Shaping a minibinder against signal recognition particle 19 kDa protein

The target is the signal recognition particle 19 kDa protein from Amphipoda, an RNA-binding component of the particle that directs nascent proteins to the endoplasmic reticulum. Its site is built mostly from loops and short helical segments, with nonpolar side chains lying among charged and polar ones.

Target sequence: MATAAVGPVPQHAPTYRQPQKLPDGFKDWVCVYPIYINKDKTLAEGRRVKKSEAVKHPILPELMEAMQGTGLQVIGEPNRIHPRERSKEPYNYGRIRVEMKDSDGNIINEQFTRREDIYRFIAQSIPQLKSRTQPKQKQEEKKKGKGKKK

The starting design is a minibinder of 73 residues, with two helices joined by a long, acidic loop.

Starting sequence: MKFSEEELEEIREILRQMRSLLMYLRYLDETYFPPPDEEEEEEGTISIEELEREIIQKLKELYEELYRVIFGQ

The predicted pose of the binder on its target:
């Protein structure tokens, strides 16, 4: 009888917060870290696209935004850091998981049949995001009580 | 009192980084749902609270860099 052990139970029971929120097969989804496409990283440090294709200081939300409209499910994991990340720069923190194959094992989008297709697509897409081309987003204006929206 | 092309590009990049980090904070506050513990690996994880603290610290550093580039200190 391991009564054990009765050590204090954490006040937060993490399994209880998200008991069944992750899709089946989530562990097999493709992981993409910001360092894979970061222009300031060398290939040895983890970059996985050409430097000419890479992006300055990509962040997890940009990786997710880049994948919108592809038809692929994407889940962000900001609490995960690439094991070799040493710079302590927070824009390198986090990763996303991308579902390349559906539950039946079929490729969801024929544009993305290899992991490298995802890396290059994200790297190509981020410079075109509104966050990188239009620094003053309308989101703030809509909240600032323009009052003129009828 | 004109900025060089290099200084202007540096200023633009600093501002972009600050906006990106604010975007990250918003994502953490408004969008992120924590994953279950089954992926709990000792190596390669960071708490969300620590991530937010690191982002805020980096924003402070970027503000100081921006100040130095603009005012020449």
């Amino acid at each position: 009888m391991a009564t054990a052990a009765v050590g204090p139970v954490p006040q937060h029971a993490p399994t209880y917060r998200q008991p069944q929120k992750l899709p089946d097969g989530f562990k097999d989804w493709v992981c993409v870290y910001p360092i894979y496409i970061n222009k300031d990283k060398t290939l040895a440090e983890g970059r996985r696209v050409k430097k000419s294709e890479a992006v300055k200081h990509p962040i997890l939300p940009e990786l997710m935004e880049a994948m919108q409209g592809t038809g692929l499910q994407v889940i962000g994991e900001p609490n995960r850091i690439h094991p070799r990340e040493r710079s302590k720069e927070p824009y390198n923190y986090g990763r996303i998981r991308v579902e390349m194959k559906d539950s039946d094992g079929n490729i969801i989008n024929e544009q993305f049949t290899r992991r490298e297709d995802i890396y290059r697509f994200i790297a190509q897409s981020i410079p075109q995001l509104k966050s990188r081309t239009q620094p003053k987003q309308k989101q703030e204006e809509k909240k600032k009580g323009k009052g003129k929206k009828k | 009192m004109k900025f060089s092309e290099e200084e202007l590009e540096e200023i633009r990049e600093i501002l972009r980084q600050m906006r990106s980090l604010l975007m990250y904070l918003r994502y953490l506050d408004e969008t992120y749902f924590p994953p279950p513990d089954e992926e709990e690996e000792e190596e390669g994880t960071i708490s969300i609270e620590e991530l937010e603290r690191e982002i805020i610290q980096k924003l402070k550093e970027l503000y100081e860099e921006l100040y130095r580039v603009i005012f020449g200190q």

Every structure and binding outcome described here is computed, and none is measured. Each round edits the incumbent, the best design so far, and is judged against it. Target residues are always identified as such, and all other residues belong to the binder.

In the first round, binding is evaluated for P36D, which is predicted to help. The loop proline rests against target L22, whereas the aspartate meets target P19 and forms a backbone-to-backbone hydrogen bond with target Q20. Proline has no amide hydrogen and restricts the chain, so replacing it plausibly allows this pairing. Although R16 loses a hydrogen bond to target K56 and M23 leaves target S131, the design becomes the incumbent.

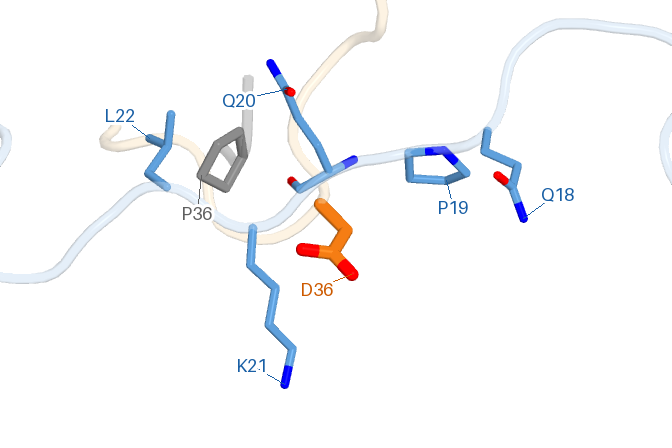
P36D beside target P19, Q20 and L22, with the old side chain in gray, the new one in orange and target residues in blue. Dashes in these pictures mark polar contacts in a single prediction; the discussion ignores those that don't recur across predictions.

Upon the double edit Y32S/E42K, the complex is predicted to form about as readily. Both positions lie in the loop. Y32 gives up its contact with target P78, and the serine only grazes target R17 and Q18, while K42 brushes target R80, where the glutamate had no lasting partner. F33 moves onto target P78 and may compensate for the missing ring. The incumbent stays.

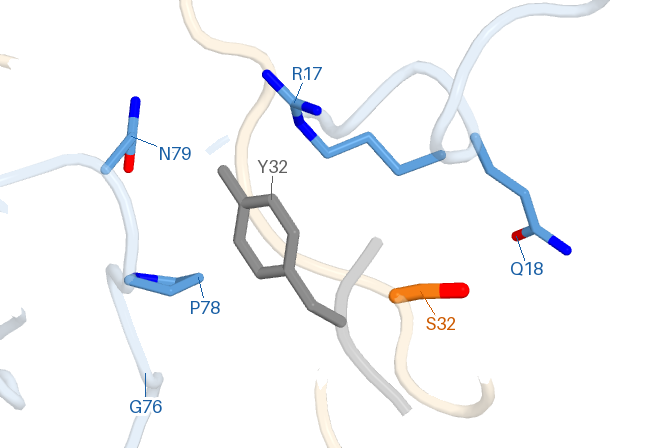
Y32S with target R17, Q18 and P78.

The predicted effect of Q17I on binding is detrimental. In the first helix, both side chains lie against target H57 and Y91, but only glutamine can hydrogen bond to the tyrosine. Losing that bond is a likely cost, though neighboring contacts also rearrange, and Q17 is retained.

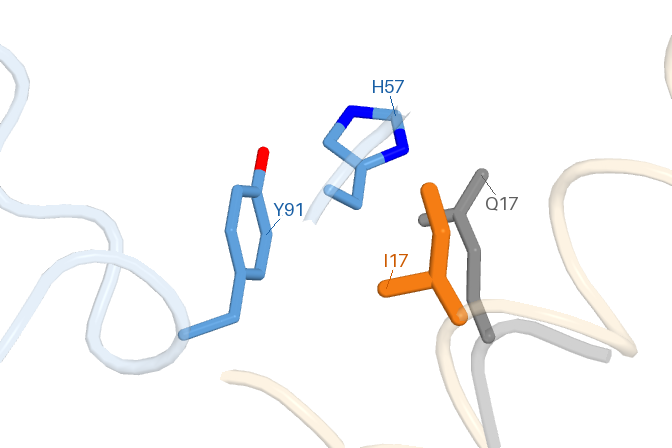
Q17I with target H57 and Y91.

Modelled binding is next evaluated for D29N, which helps. This residue of the first helix loses a backbone hydrogen bond to target R17 and gains no persistent contact, so the contacts do not explain the improvement. Removing a negative charge near the acidic loop might benefit the binder itself. N29 joins D36 in the incumbent.

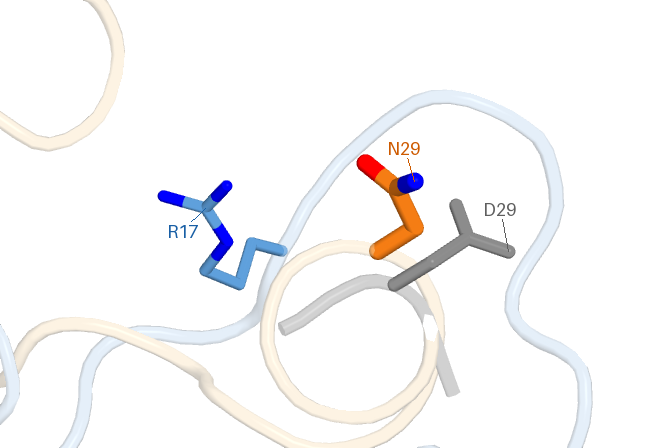
D29N with target R17.

With I48T, the complex is expected to form less readily. In the second helix, the isoleucine sits against target P78 and N79, while the threonine offers just a hydrogen bond to target N79. Y32 and the I46 backbone also gain bonds to that asparagine, yet these polar additions apparently cannot replace the nonpolar contact. I48 is kept.

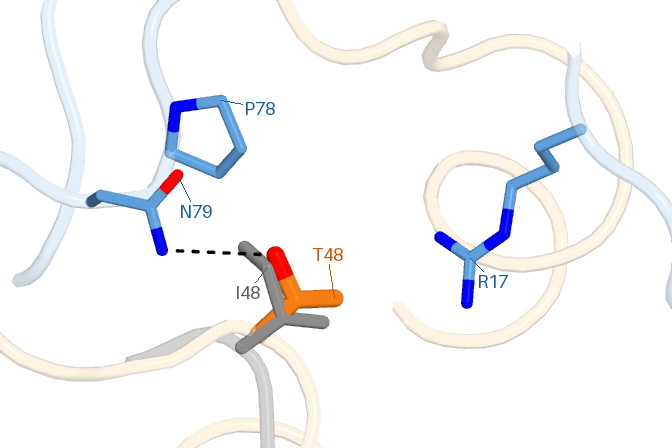
I48T with target P78 and N79.

The computed effect of E41G is neutral. The loop glutamate forms salt bridges with target R80 and R95, and glycine loses both, while T45 comes to rest against target R80. Exposed salt bridges compete with water and may contribute little here. The incumbent is unchanged.

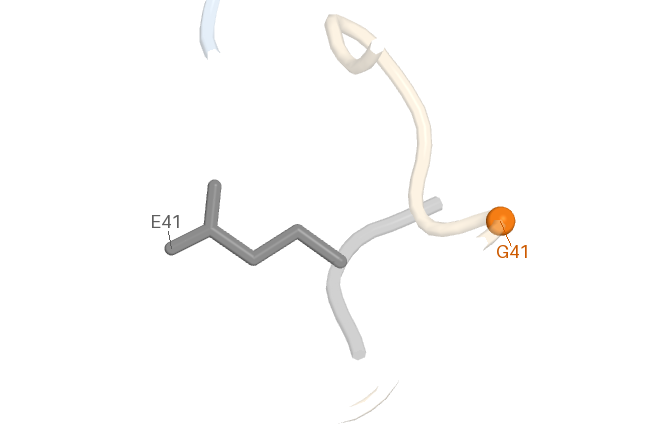
E41G, with the old binder laid onto the new pose and no target residue near enough to draw.

Evaluation of S20V/P35S predicts a large loss of binding. In the first helix, valine presses against target I59, which serine only skimmed; in the loop, S35 loses the proline's contact with target L22. The binder settles differently, separating Y27 from target P78 and breaking the backbone bond between D36 and target Q20. Crowding in the helix or a loosened loop could be responsible, and neither edit is kept.

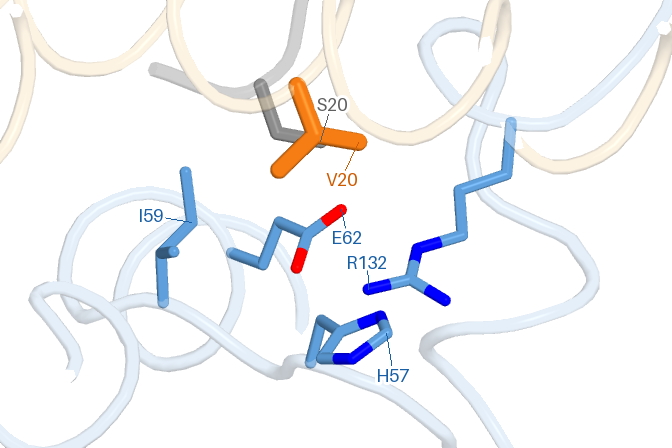
S20V with target H57, I59, E62 and R132.

Upon E5A/L28R, the modelled complex forms far less readily. Both edits fall in the first helix, where position 5 stays clear of the target throughout. L28 lies against target P78, but arginine finds no stable partner, the binder is displaced, and D36 again loses its backbone bond. A charge in place of a nonpolar contact is the likelier cause, although the edits are not tested separately. Both are discarded.

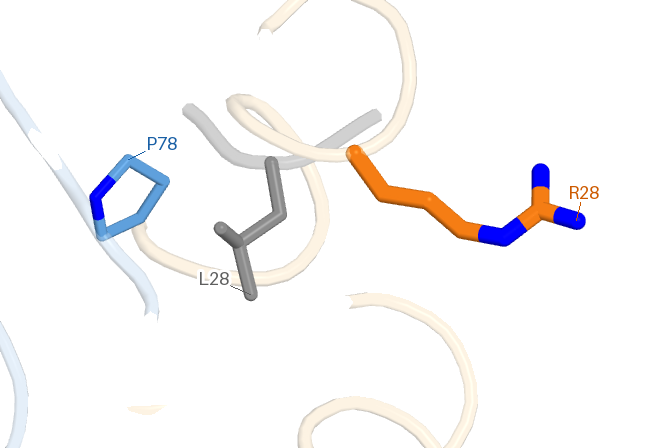
L28R with target P78.

The effect of E41Y is predicted to be detrimental. The tyrosine forfeits the salt bridges to target R80 and R95 and makes only glancing contact with target N79. Since glycine loses the same bridges without penalty, the cost more probably comes from accommodating a bulky ring in this loop. E41 remains.

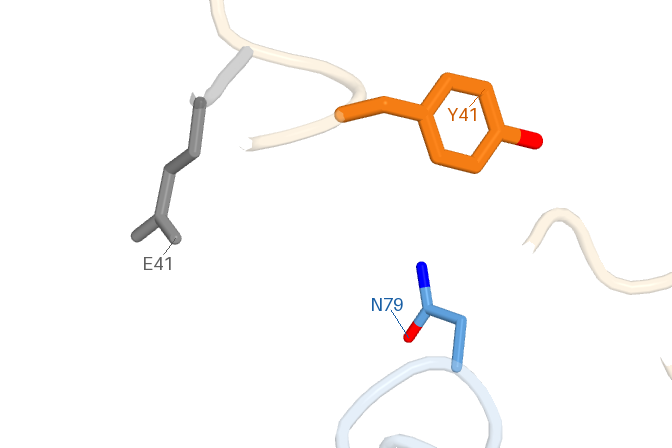
E41Y near target N79, with the old binder laid onto the new pose.

Binding is then evaluated for E13I, which is predicted to hurt greatly. The glutamate, in the first helix, lightly touches target K56 and H57, and isoleucine touches neither consistently. E41 also loses its bridge to target R80. Such small contact changes scarcely explain the size of the loss, though attraction between the acid and the target lysine may matter. The edit is dropped.

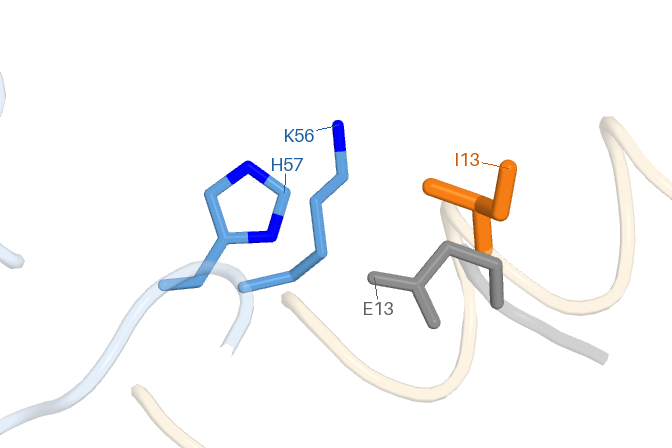
E13I with target K56 and H57.

Following K58Y, the complex is expected to form about as readily. This lysine of the second helix makes a salt bridge with target E89 and contacts target P90. Tyrosine instead lies across target E89, P90 and Y91, apparently an even trade of charge pairing for broader surface contact. The incumbent keeps K58.

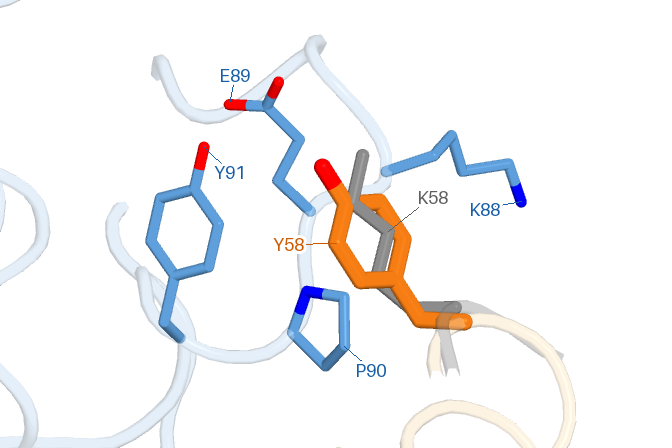
K58Y with target E89, P90 and Y91.

The modelled effect of Y27M is detrimental. From the first helix, the tyrosine spans target L60, P61, M64 and P78, while methionine reaches only the first two. The binder repositions, with Y24 leaving target I59 and Y32 leaving target P78. A broad, rigid ring seems to fill this nonpolar patch better than a flexible chain does, and Y27 is retained.

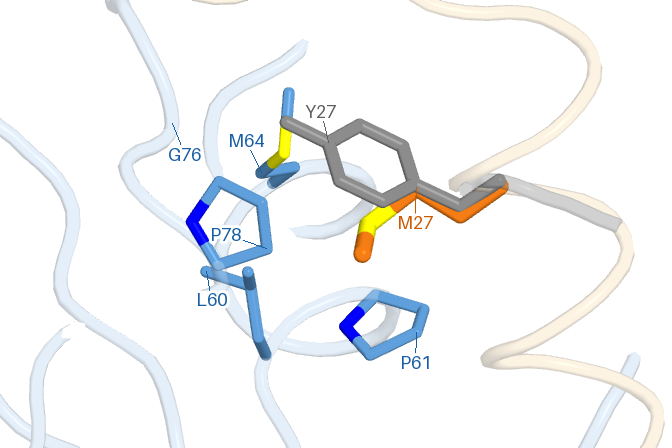
Y27M with target L60, P61, M64 and P78.

Binding is evaluated for R16Q, which hurts it in the prediction. This arginine of the first helix sits near target R132, so removing its charge should relieve repulsion. Glutamine, however, makes only faint contact with target R132 and Q134, and the bridge from E41 to target R80 disappears. The contacts offer no clear explanation, and R16 stays.

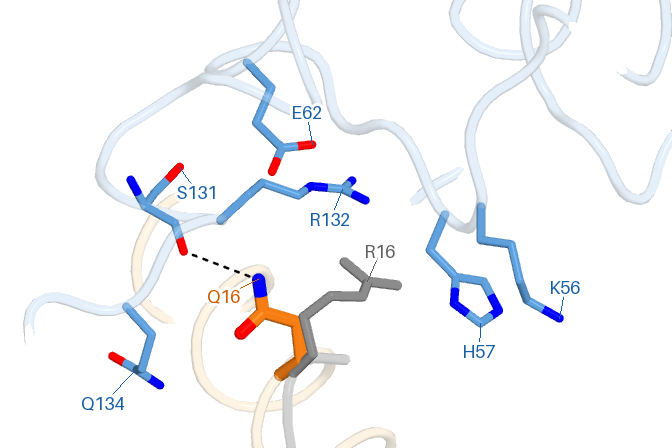
R16Q with target R132 and Q134.

Upon E13Q, the complex is predicted to form less readily. Glutamine keeps a marginal contact with target H57 but none with target K56. In the loop, E42 replaces E41 as the partner of target R80, and F33 leaves target R17. Both replacements at position 13 remove the acid, suggesting that its charge is useful, while the milder loss with glutamine suggests that polarity or shape also counts. E13 is kept.

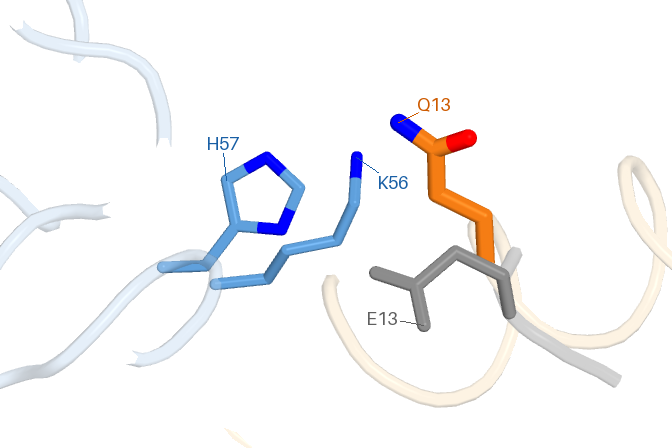
E13Q with target K56 and H57.

The computed effect of G44N/E54A is favorable. In the loop, asparagine preserves the backbone hydrogen bond with target I81 and adds contact with target P83. In the second helix, alanine keeps touching target P90 but releases target Y93. Q17 loses contact with target H57, and E41 its bridge to target R80. The added loop contact, alanine's helical preference, or both could account for the gain. The two edits pass together into the incumbent.

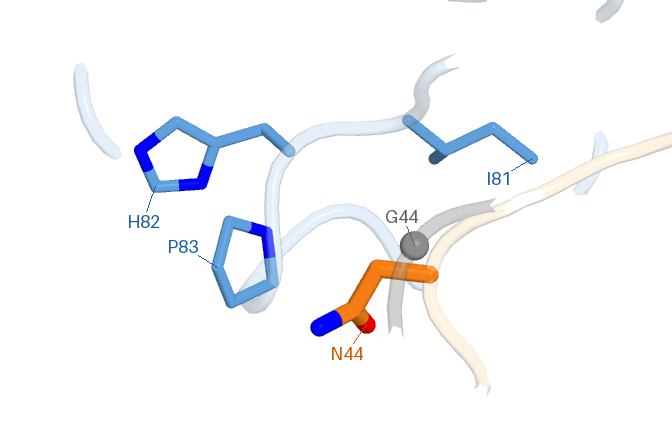
G44N with target I81, H82 and P83.

Binding is evaluated for R19E/Y32M, which is predicted to hurt. The charge reversal in the first helix removes a slight contact with target S131, and methionine loses the tyrosine's contact with target P78. The binder shifts, and Y27 leaves target M64. F33 moves onto target P78, as it does in the neutral Y32S/E42K, so losing the ring at position 32 may not be the whole cause. Neither edit is adopted.

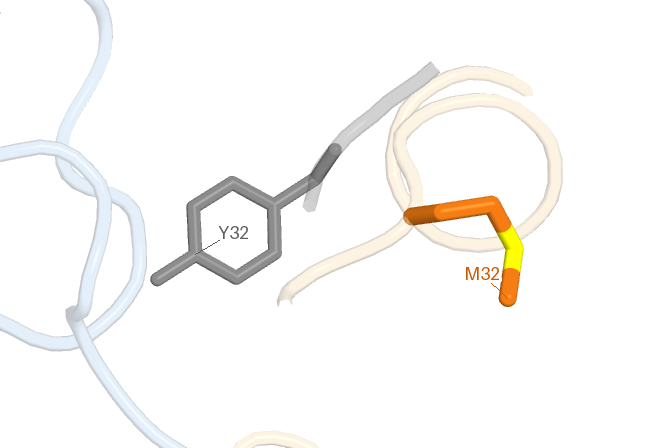
Y32M, with the old binder laid onto the new pose and no target residue near enough to draw.

The best design overall carries D29N/P36D/G44N/E54A. Its predicted binding is far better than that of the starting design, and its interface is modelled with confidence.

Final sequence: MKFSEEELEEIREILRQMRSLLMYLRYLNETYFPPDDEEEEEENTISIEELERAIIQKLKELYEELYRVIFGQ

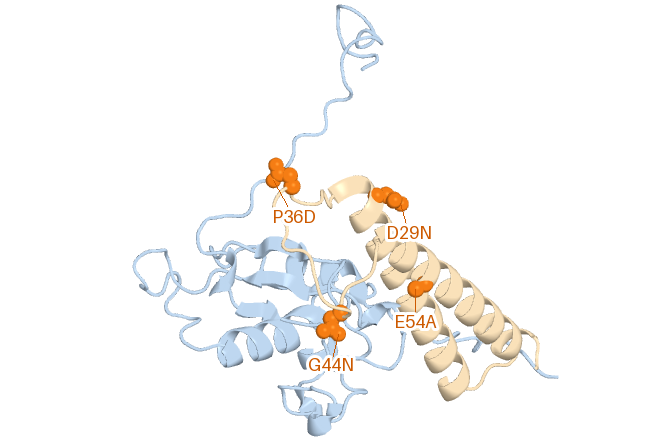
The whole final complex, with the target in pale blue, the binder in pale orange and side chains that differ from the start as orange spheres.

The predictions favor a nonpolar center covering target I59, L60, P61, M64 and P78. M23, Y24, Y27 and L28 supply it from the first helix, joined around target P78 by I48 and L51. The clearest preferences are for an aromatic ring at position 27 and a nonpolar side chain at 48. Around this center, the models favor an acid at 13 near target K56, arginine at 16, and a hydrogen-bonding side chain at 17 beside target H57 and Y91. Position 58 accepts lysine or tyrosine.

In the loop, they favor backbone pairing of D36 with target Q20, N44 with target I81 and I46 with target N79, whereas the salt bridges of E41 appear dispensable. Neutral asparagine is preferred to aspartate at 29, and N44 is favored together with A54. The predictions argue against proline at 36, tyrosine at 41 and trading the central nonpolar contacts for polar ones. They also disfavor S20V/P35S, E5A/L28R and R19E/Y32M, each of which unsettles the binder's placement, though the evidence applies only to each pair as a whole.